# Redesigning a Minibinder Against an AraC Family Transcriptional Regulator

The target is an AraC family transcriptional regulator from Methanobrevibacter.

Target sequence: MVEEKTIKEENIAVISNKGSLETAKILFARLSGWIESNELETTGDPFMIFYKLPENVGPEEVVYDVGYPVSDKIKGSDLVNTATMIEHTVLSETHEGNRDTIQDTYKKLAQYSIDNHYDIIGSPKEIYHKGFLENTDDKIIEVQFPVIKMD

Starting binder sequence: MINFPNIKRIGVYDEDGDDLLPSEADSENEVNLELIFTDGGTVTAKLDLNGPDDESIEVVDDPSNPDFSEEKLRRVFEAAAKAVRKRLR

Predicted starting complex, target first:
């Protein structure tokens, strides 16, 4: 069921890309290497943020971040950007299964926002709780829409 | 097709433009909030940490992003300001 959540402040490390999602696996590996090299720890599951969704654009036109929440904020590199994400409100729905059907979850979130008078104020985030980067049908993906409540 | 606004993140900075964690904001009277769009554009607001919550935010740049009304921008900055102040209480 769709949930409203308050996401606490967290440090993140990301790599941004425009291109195919096929590249994401390599970028996550590079990000993990950077995190280890800087003696940071991940503090949550890997995520992606989609600025241009693969469902909305051509396969080489996807715009996205790959990321991890991390234990501290340090200076990034030419490739890795770091930020502290301030506390914010999201609508969240868990998608079970292959990502090929993820748009069903997006539609639930969008409809819920309309029905309950939320405005969407940022890009969707996908958090990969299970089956990350594996070729499997039993994935667990949490989709989050950053929102504000409209009265 | 679901359209999302092109916001990348909100940054919090000191007067010198350096990243300022909200936990460090209690040593400052004023911080900069920067709304960063996916195309690289920004809208900046100043937050007066000593002012009342409803009068402490001054938007200093004209928005170049047509996806957000002035009212929506203010609400976004108000939510960000609340998050920054929560660490001080």
């Amino acid at each position: 069921m769709v949930e409203e959540k308050t996401i606490k402040e967290e440090n993140i490390a990301v790599i941004s890309n425009k291109g195919s999602l096929e590249t994401a696996k390599i970028l996550f590996a590079r990000l993990s290497g950077w995190i280890e090299s800087n003696e940071l720890e991940t503090t949550g599951d890997p995520f992606m943020i989609f600025y241009k969704l693969p469902e909305n654009v051509g396969p080489e036109e996807v715009v996205y971040d790959v990321g991890y929440p991390v234990s501290d904020k340090i200076k990034g590199s030419d490739l890795v950007n770091t930020a502290t994400m301030i506390e914010h409100t999201v609508l969240s729905e868990t998608h079970e299964g292959n990502r090929d059907t993820i748009q069903d979850t997006y539609k639930k979130l969008a409809q819920y926002s309309i029905d309950n008078h939320y405005d969407i104020i940022g890009s969707p985030k996908e958090i990969y709780h299970k089956g990350f980067l594996e070729n499997t049908d039993d994935k667990i993906i949490e989709v989050q829409f950053p929102v504000i409540k409209m009265d | 097709m679901i359209n999302f606004p092109n916001i990348k993140r909100i940054g919090v900075y000191d007067e010198d433009g350096d990243d300022l964690l909200p936990s460090e904001a209690d040593s400052e009277n004023e911080v900069n909030l920067e709304l960063i769009f996916t195309d690289g554009g920004t809208v900046t607001a100043k937050l007066d940490l000593n002012g009342p919550d409803d009068e402490s935010i001054e938007v200093v740049d004209d928005p170049s992003n047509p996806d957000f009304s002035e009212e929506k921008l203010r609400r976004v900055f108000e939510a960000a300001a609340k998050a920054v102040r929560k660490r001080l209480r």

Every structure and every verdict on binding below was computed by a structure prediction model, not measured in the lab, so whether any of these proteins really binds is unknown.

## 1. R75M/A80W

The first variant changed two positions on the binder's first helix, starting from the original design. Arg75 lay against the target's Ile148 and Met150, while Ala80 made only slight contact with the target's Ile86. The changes put a long, uncharged methionine at 75 and a bulky tryptophan at 80.

The predicted verdict on R75M/A80W was reduced binding, so the working design stayed as it was. The model could not place the new complex with confidence, which leaves no new contacts to read. Tryptophan is far larger than alanine and may not have fitted, but the pair was tested together and neither change can be singled out.

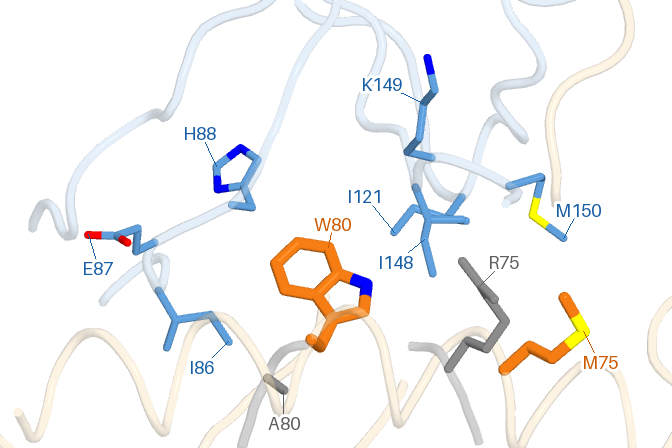
R75M and A80W on the binder, old side chains in gray and new ones in orange, with target residues including Ile86, Ile148 and Met150 in blue. Dashes in these pictures mark polar contacts in a single prediction; the description keeps to bonds found in a majority of the models.

## 2. R87I

Arg87 sits near the end of the same binder helix, where its positive charge formed a salt bridge with the target's Glu9. This variant replaced it with isoleucine, which is shorter and carries no charge.

Binding after R87I was predicted to be weaker, and Arg87 was kept. Again no reliable pose came back. Isoleucine cannot form a salt bridge, so losing that link to Glu9 may have contributed, though the contacts cannot confirm it.

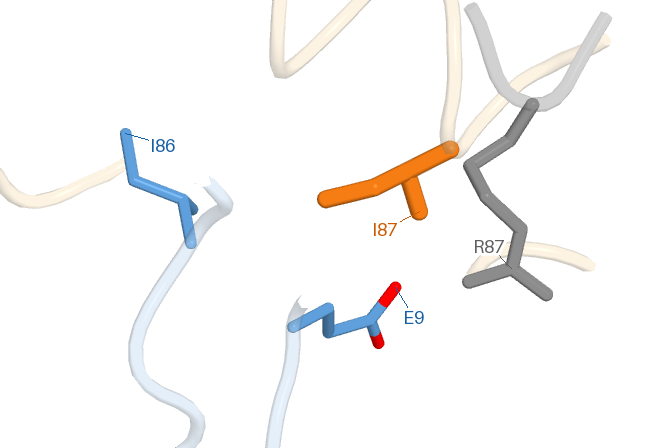
R87I on the binder, with the target's Glu9 and Ile86.

## 3. K72H

Lys72, on the binder's helix, rested against the target's Asp119 and formed a salt bridge with it. Histidine is also polar, but it is shorter and often uncharged at neutral pH.

Versus the working design, K72H was predicted to bind about equally well, so it was not carried forward. His72 stayed against Asp119 and exchanged the salt bridge for a hydrogen bond. That probably explains the even result: one polar partner for the aspartate took the place of another. Elsewhere, the binder's Pro22 lost its contact with the target's Glu9, at no evident cost.

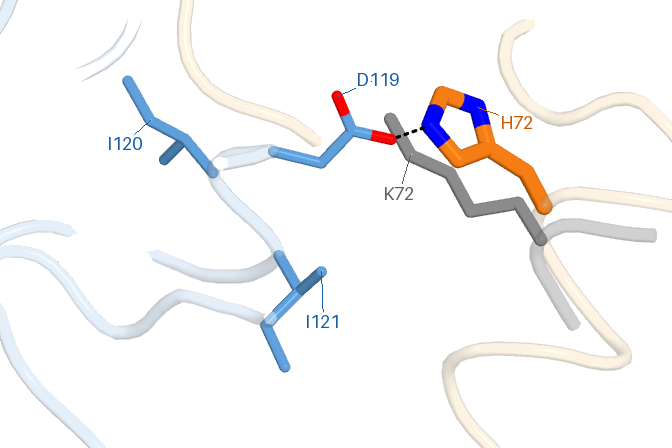
K72H on the binder, with the target's Asp119, Ile120 and Ile121.

## 4. L21Y/A83I

Leu21 sits in a binder loop and only grazed the target's Lys73 and Thr84. Ala83, on the helix, lay against the target's Glu87. The variant enlarged both, with tyrosine at 21 and isoleucine at 83.

As for L21Y/A83I, the binder was predicted to end up binding worse, and both changes were dropped. The model gave no trustworthy arrangement of the complex. Added bulk is a possible cause, and isoleucine offers nothing polar to a glutamate, but the test does not say which change did the harm.

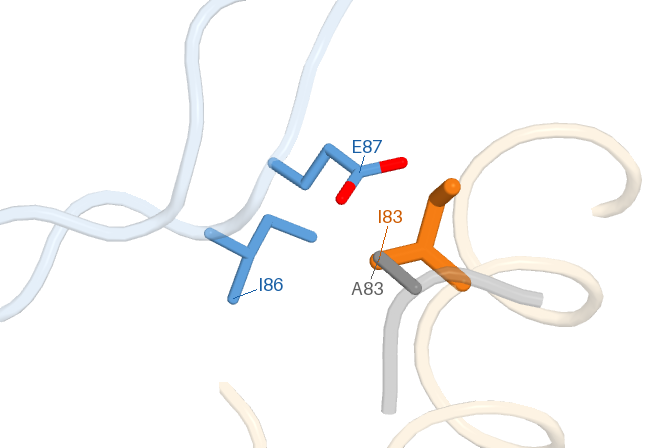
A83I on the binder, with the target's Ile86 and Glu87.

## 5. R87M

This variant returned to Arg87 and its salt bridge with the target's Glu9. Methionine is long and flexible like arginine, but uncharged.

The predicted verdict on R87M was essentially unchanged binding, and the working design kept its arginine. Met87 still touched Glu9, though without the salt bridge. This suggests that the charge at 87 is not indispensable and that losing it cannot, by itself, account for the poor showing of isoleucine. There were small shifts elsewhere: the binder's Ile7 gained contact with the target's Ile121, and Pro22 let go of Glu9.

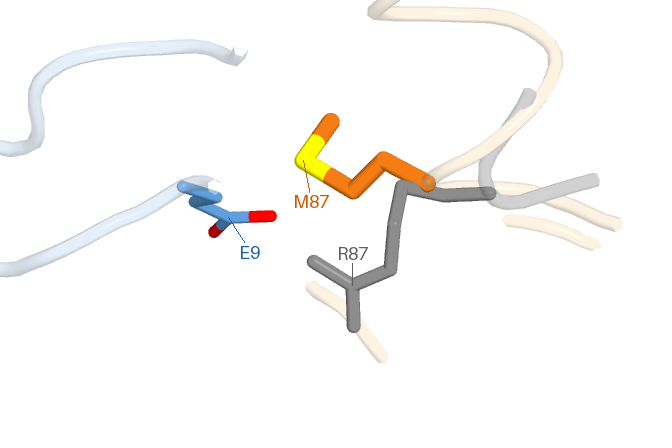
R87M on the binder, with the target's Glu9.

## 6. M1L

Met1, at the start of the binder's opening loop, lay against the target's Asn56. Leucine is similarly hydrophobic and a little more compact.

Binding after M1L was predicted to be about the same, so the change was not adopted. Leu1 kept the contact with Asn56, and the likely reason for the tie is simply that the two side chains are so alike. Pro22 again lost its contact with Glu9.

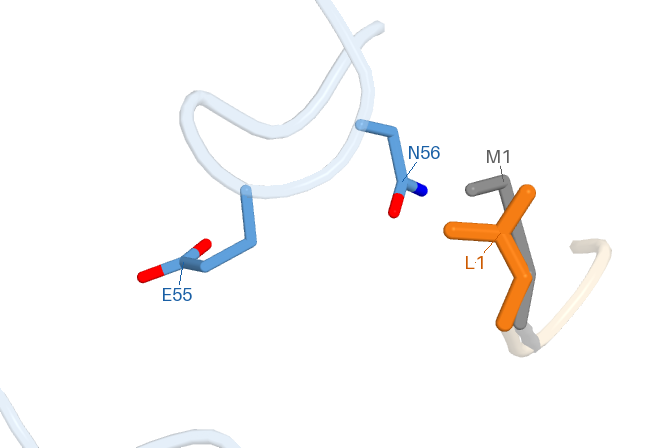
M1L on the binder, with the target's Glu55 and Asn56.

## 7. R75I/R87N

Two helix arginines changed together here: Arg75, which touched the target's Ile148 and Met150, and Arg87, which held the salt bridge with Glu9. Isoleucine is hydrophobic, and asparagine is polar but short and uncharged.

Versus the working design, R75I/R87N was predicted to bind worse, and both arginines remained. No confident placement emerged. The variant removed two positive charges at once, which may have hurt, but their separate effects cannot be told apart.

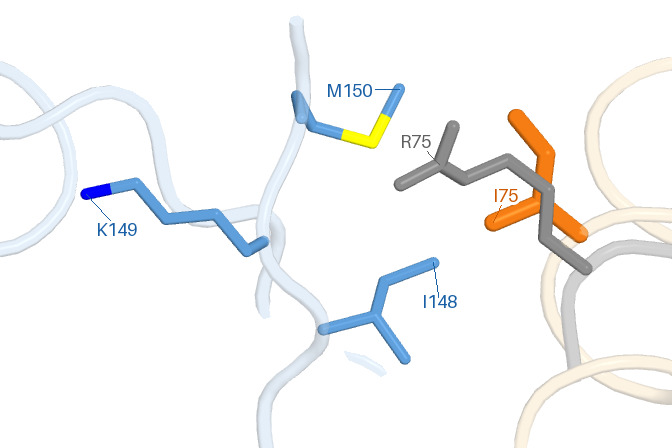
R75I on the binder, with the target's Ile148, Lys149 and Met150.

## 8. K8D/R87F

Lys8 lies on the binder's first strand, against the target's Tyr51. Arg87 was bound to Glu9 as before. The variant reversed the charge at 8 with aspartate and put a large aromatic phenylalanine at 87.

As for K8D/R87F, the binder was predicted to end up binding worse, and neither change was kept. The complex could not be placed reliably. The target has an acidic residue, Asp65, close to position 8, so a negative charge there would be expected to meet repulsion. How much of the loss belongs to phenylalanine remains unknown.

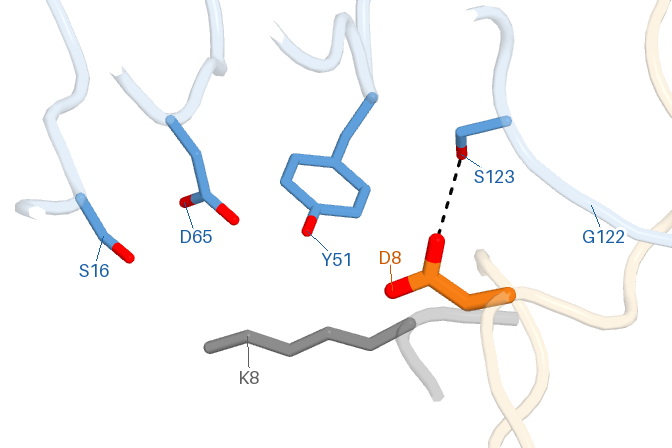
K8D on the binder, with the target's Tyr51, Asp65 and nearby residues.

## 9. K72V/R87K

Lys72 held its salt bridge with the target's Asp119, and Arg87 held one with Glu9. Valine removes the charge at 72, while lysine preserves it at 87.

The predicted verdict on K72V/R87K was reduced binding, so the working design did not move. The model found no dependable pose. Valine can offer Asp119 neither a charge nor a hydrogen bond, which is a plausible weakness, but the lysine at 87 was never tested alone and may share the blame.

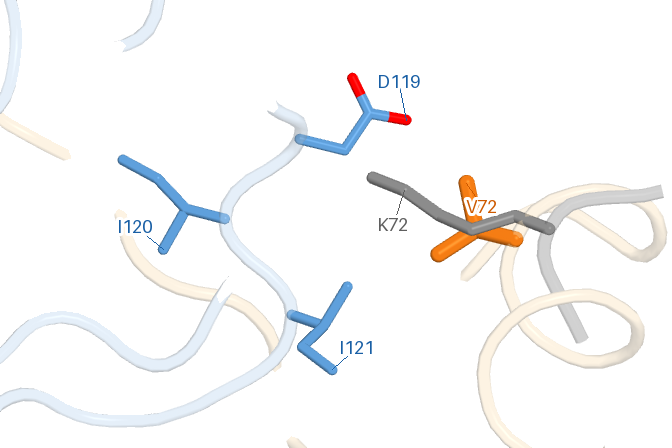
K72V on the binder, with the target's Asp119, Ile120 and Ile121.

## 10. R75F

Arg75 was changed alone this time. It lay against the target's Ile148 and Met150, two hydrophobic residues to which an aromatic phenylalanine might seem suited.

Binding after R75F was predicted to be weaker, and Arg75 stayed. With no confident pose, the contacts do not explain the result. One inference is that hydrophobic character is not enough at this position, and that arginine's length or charge matters.

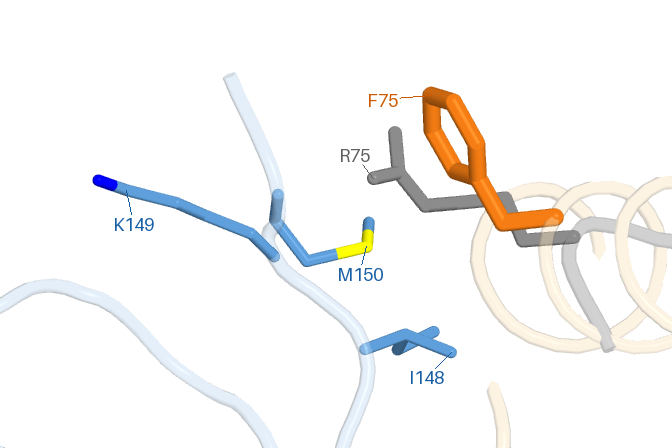
R75F on the binder, with the target's Ile148, Lys149 and Met150.

## 11. K8R/V76I

Lys8, on the first strand, touched the target's Tyr51. Val76, on the helix, touched the target's Ile121. Arginine keeps the positive charge at 8, and isoleucine adds a little hydrophobic bulk at 76.

Versus the working design, K8R/V76I was predicted to bind far better, and both changes were carried forward. Arg8 kept Tyr51, added a hydrogen bond to it and formed a salt bridge with the target's Asp65. Ile76 stayed on Ile121. The new salt bridge is a likely contributor, though the two changes were not separated. The binder's Ile7 also gained Ile121 and its Arg9 gained Ala83, while Pro22 lost Glu9.

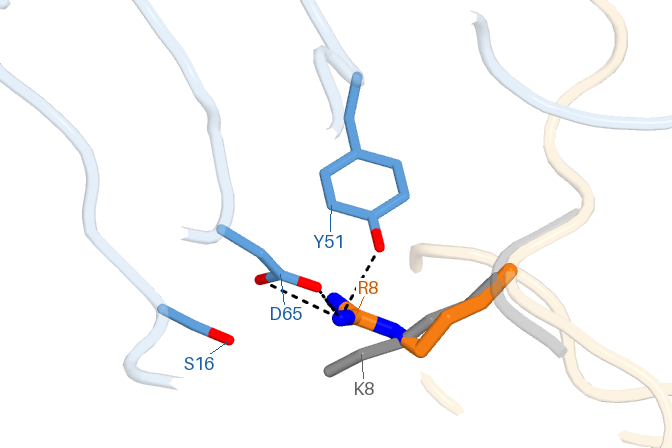
K8R on the binder, with the target's Ser16, Tyr51 and Asp65.

## 12. I76L/K86E

Starting from the updated design, this variant changed Ile76, which touched the target's Ile121, and Lys86, which formed a salt bridge with the target's Glu87. Leucine is about the same size as isoleucine; glutamate reverses the charge at 86.

As for I76L/K86E, the binder was predicted to end up binding worse, and neither change was adopted. Leu76 still met Ile121, but Glu86 now sat near Glu87, negative beside negative. That repulsion is the likelier problem, although the leucine was not tested alone.

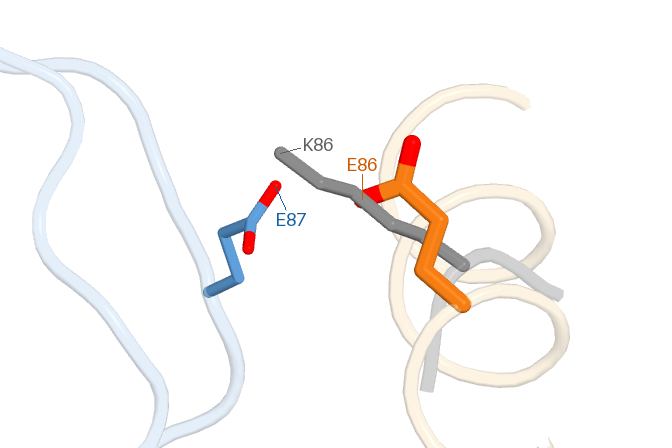
K86E on the binder, with the target's Glu87.

## 13. I7V/D19E

Ile7, in the opening loop, touched the target's Ile121. Asp19, in another loop, formed a salt bridge with the target's Lys73. Valine is slightly smaller than isoleucine, and glutamate is slightly longer than aspartate with the same charge.

The predicted verdict on I7V/D19E was improved binding, and both changes joined the working design. Val7 moved to the target's Gly122, with a hydrogen bond from its backbone to Ser123. Glu19 kept the salt bridge, rested against Lys73 and added a hydrogen bond to the backbone of Thr84. The longer acid's extra reach may have helped, but the pair shares the credit.

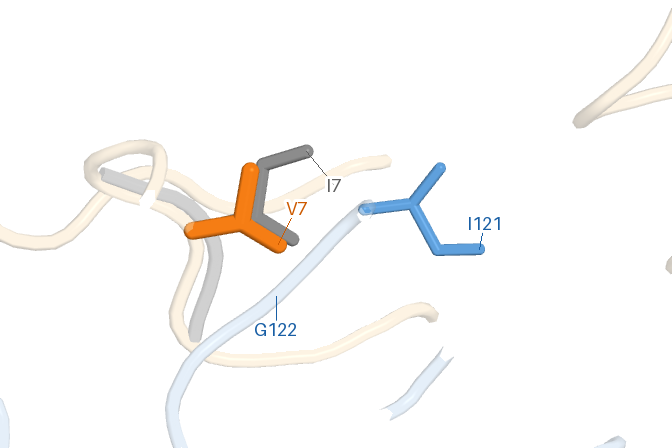
I7V on the binder, with the target's Ile121 and Gly122.

## 14. I10L

Ile10, on the first strand, lay against the target's Ile86. Leucine has the same size and hydrophobic character but a different shape.

Binding after I10L was predicted to be about the same, and isoleucine was retained. Leu10 touched Ile86 only faintly, so the looser contact seems to have cost little.

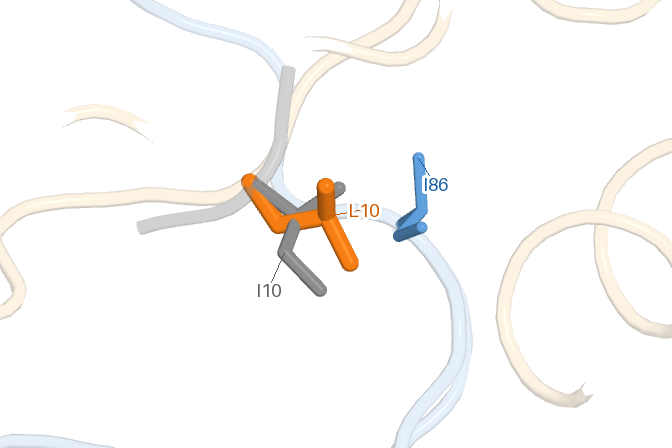
I10L on the binder, with the target's Ile86.

## 15. F4L/P5V

Phe4 and Pro5 are neighbors in the binder's opening loop. Phe4 touched the target's Leu53, Tyr106, Ile120, Pro124 and Phe145; Pro5 touched Ile120, Ile121 and Gly122. The variant put leucine and valine in their places.

Versus the working design, F4L/P5V was predicted to bind far worse, and both original residues stayed. Leu4 kept only Leu53 and Pro124, and Val5 lost Ile120. Nearby, the binder's Ile2 let go of Ala110 and its Arg9 of Ala83. Leucine is smaller than phenylalanine and not aromatic, so it probably filled the site poorly, though the valine may also have done harm.

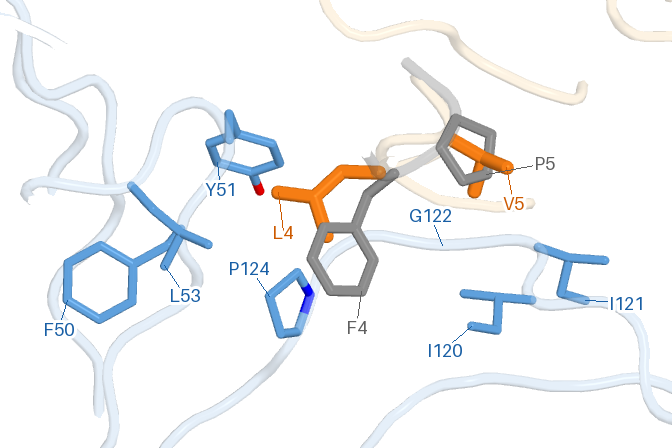
F4L and P5V on the binder, with target residues including Leu53, Ile120, Gly122 and Pro124.

## 16. P22Y

Pro22, in a binder loop, rested against the target's Glu9. Tyrosine is larger and aromatic, with a polar hydroxyl.

As for P22Y, the binder was predicted to end up binding about as well as before, so proline remained. Tyr22 touched Glu9 too, and no other contact changed. The larger side chain apparently found nothing extra to hold.

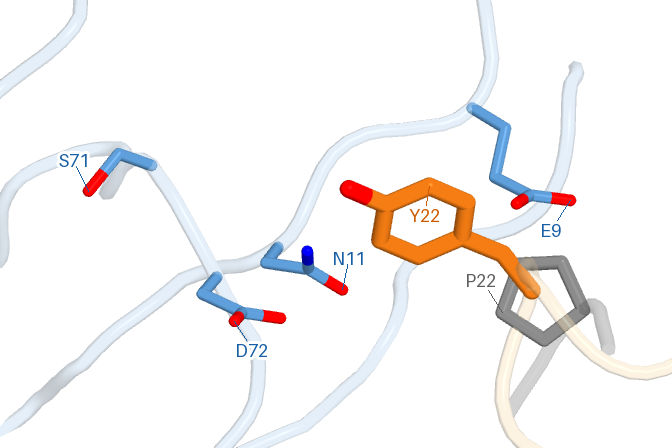
P22Y on the binder, with the target's Glu9, Asn11, Ser71 and Asp72.

## 17. L21I

Leu21, next door in the same loop, made only slight contact with the target's Lys73 and Thr84. Isoleucine has the same size and hydrophobic character, but branches closer to the backbone.

The predicted verdict on L21I was improved binding, and the change was carried forward. Ile21 rested firmly against both Lys73 and Thr84. The binder's Ser23 gained hydrogen bonds to the target's Glu9 from both its side chain and its backbone, while Arg87 lost its salt bridge with that glutamate. The firmer contact and the new bonds together probably outweighed the loss.

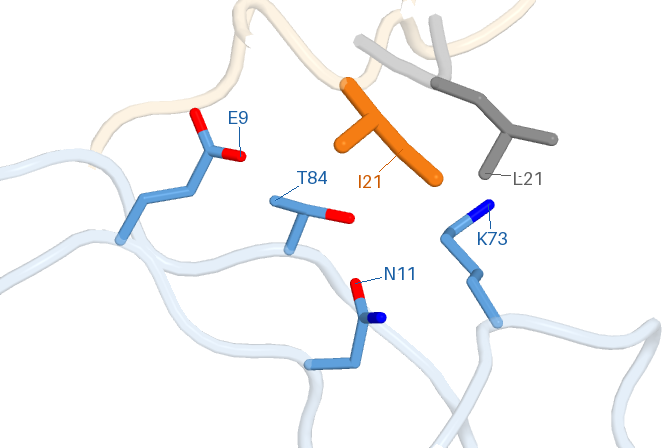
L21I on the binder, with the target's Glu9, Asn11, Lys73 and Thr84.

## 18. S23K

Ser23 now held the target's Glu9 through those two hydrogen bonds. Lysine is much longer and positively charged, which on charge alone should suit a glutamate.

Binding after S23K was predicted to be far weaker, and serine was kept. Lys23 made no lasting contact with the target. Arg87 recovered its salt bridge with Glu9, but Glu19 lost its hydrogen bond to the backbone of Thr84, and Ile21 lost its contact with that residue. The small serine seems to suit this spot better than a long charged chain, though these losses may not explain the full size of the drop.

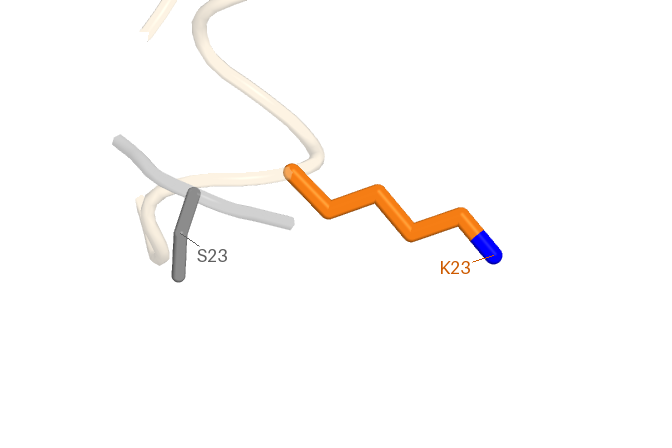
S23K on the binder, with the old binder laid onto the new pose and no target residue close enough to be drawn.

## 19. I21S

Ile21 rested against the target's Lys73 and Thr84. Serine is smaller and polar.

Versus the working design, I21S was predicted to bind worse, and isoleucine stayed. Ser21 kept Thr84 but lost Lys73. Around it, Ser23 gave up both hydrogen bonds to Glu9, and Glu19 exchanged its salt bridge with Lys73 for a backbone hydrogen bond to that residue and contact with Ala83. Pro22 regained Glu9. The loss of hydrophobic bulk at 21 is the probable root.

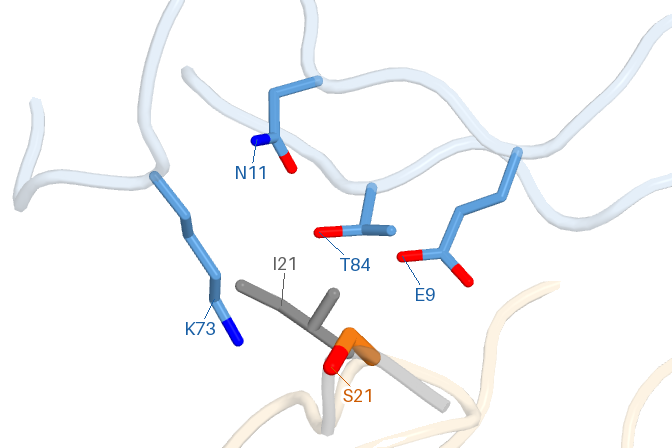
I21S on the binder, with the target's Glu9, Asn11, Lys73 and Thr84.

## The final design

The best design overall was the one reached with L21I. It carries I7V, K8R, D19E, L21I and V76I, and is predicted to bind far better than the starting design.

Final binder sequence: MINFPNVRRIGVYDEDGDELIPSEADSENEVNLELIFTDGGTVTAKLDLNGPDDESIEVVDDPSNPDFSEEKLRRIFEAAAKAVRKRLR

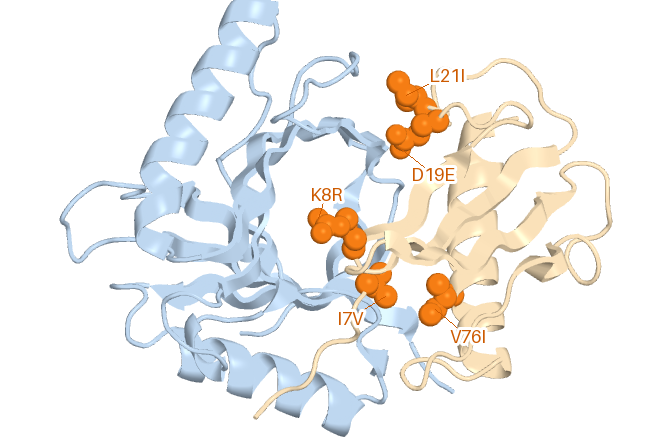
The whole final complex, with the target in pale blue, the binder in pale orange and the side chains that differ from the start as orange spheres.

## What this target wants from a binder

The predictions favor a hydrophobic opening loop. Phe4 reaches the most target residues, with Pro5 beside it, and shrinking the first while replacing the second was costly. Position 1 is more forgiving: leucine served as well as methionine.

They also favor matching charge with charge. Position 8 wants a positive side chain, preferably arginine, near Asp65 and Tyr51. Position 19 wants an acid for Lys73, and glutamate looks at least as good as aspartate. Position 86 is best left as lysine opposite Glu87. At 72, lysine or histidine can serve Asp119, while valine looks doubtful. All but the histidine result came from paired changes, so these lessons are likely rather than proven, even within the model.

Position 75 favors arginine. Phenylalanine alone was predicted to be worse, as were methionine and isoleucine in company. Position 87 is harder to read: methionine matched arginine, isoleucine did not, and the other replacements were tested only in pairs.

In the loop near Glu9, position 21 wants isoleucine: serine was worse, and tyrosine fared badly alongside another change. Position 23 wants a small serine, not lysine. Positions 10 and 22 tolerated the swaps tried. The things to avoid are negative charge facing Asp65 or Glu87, lost bulk at positions 4 and 21, and the assumption that a hydrophobic residue can replace Arg75.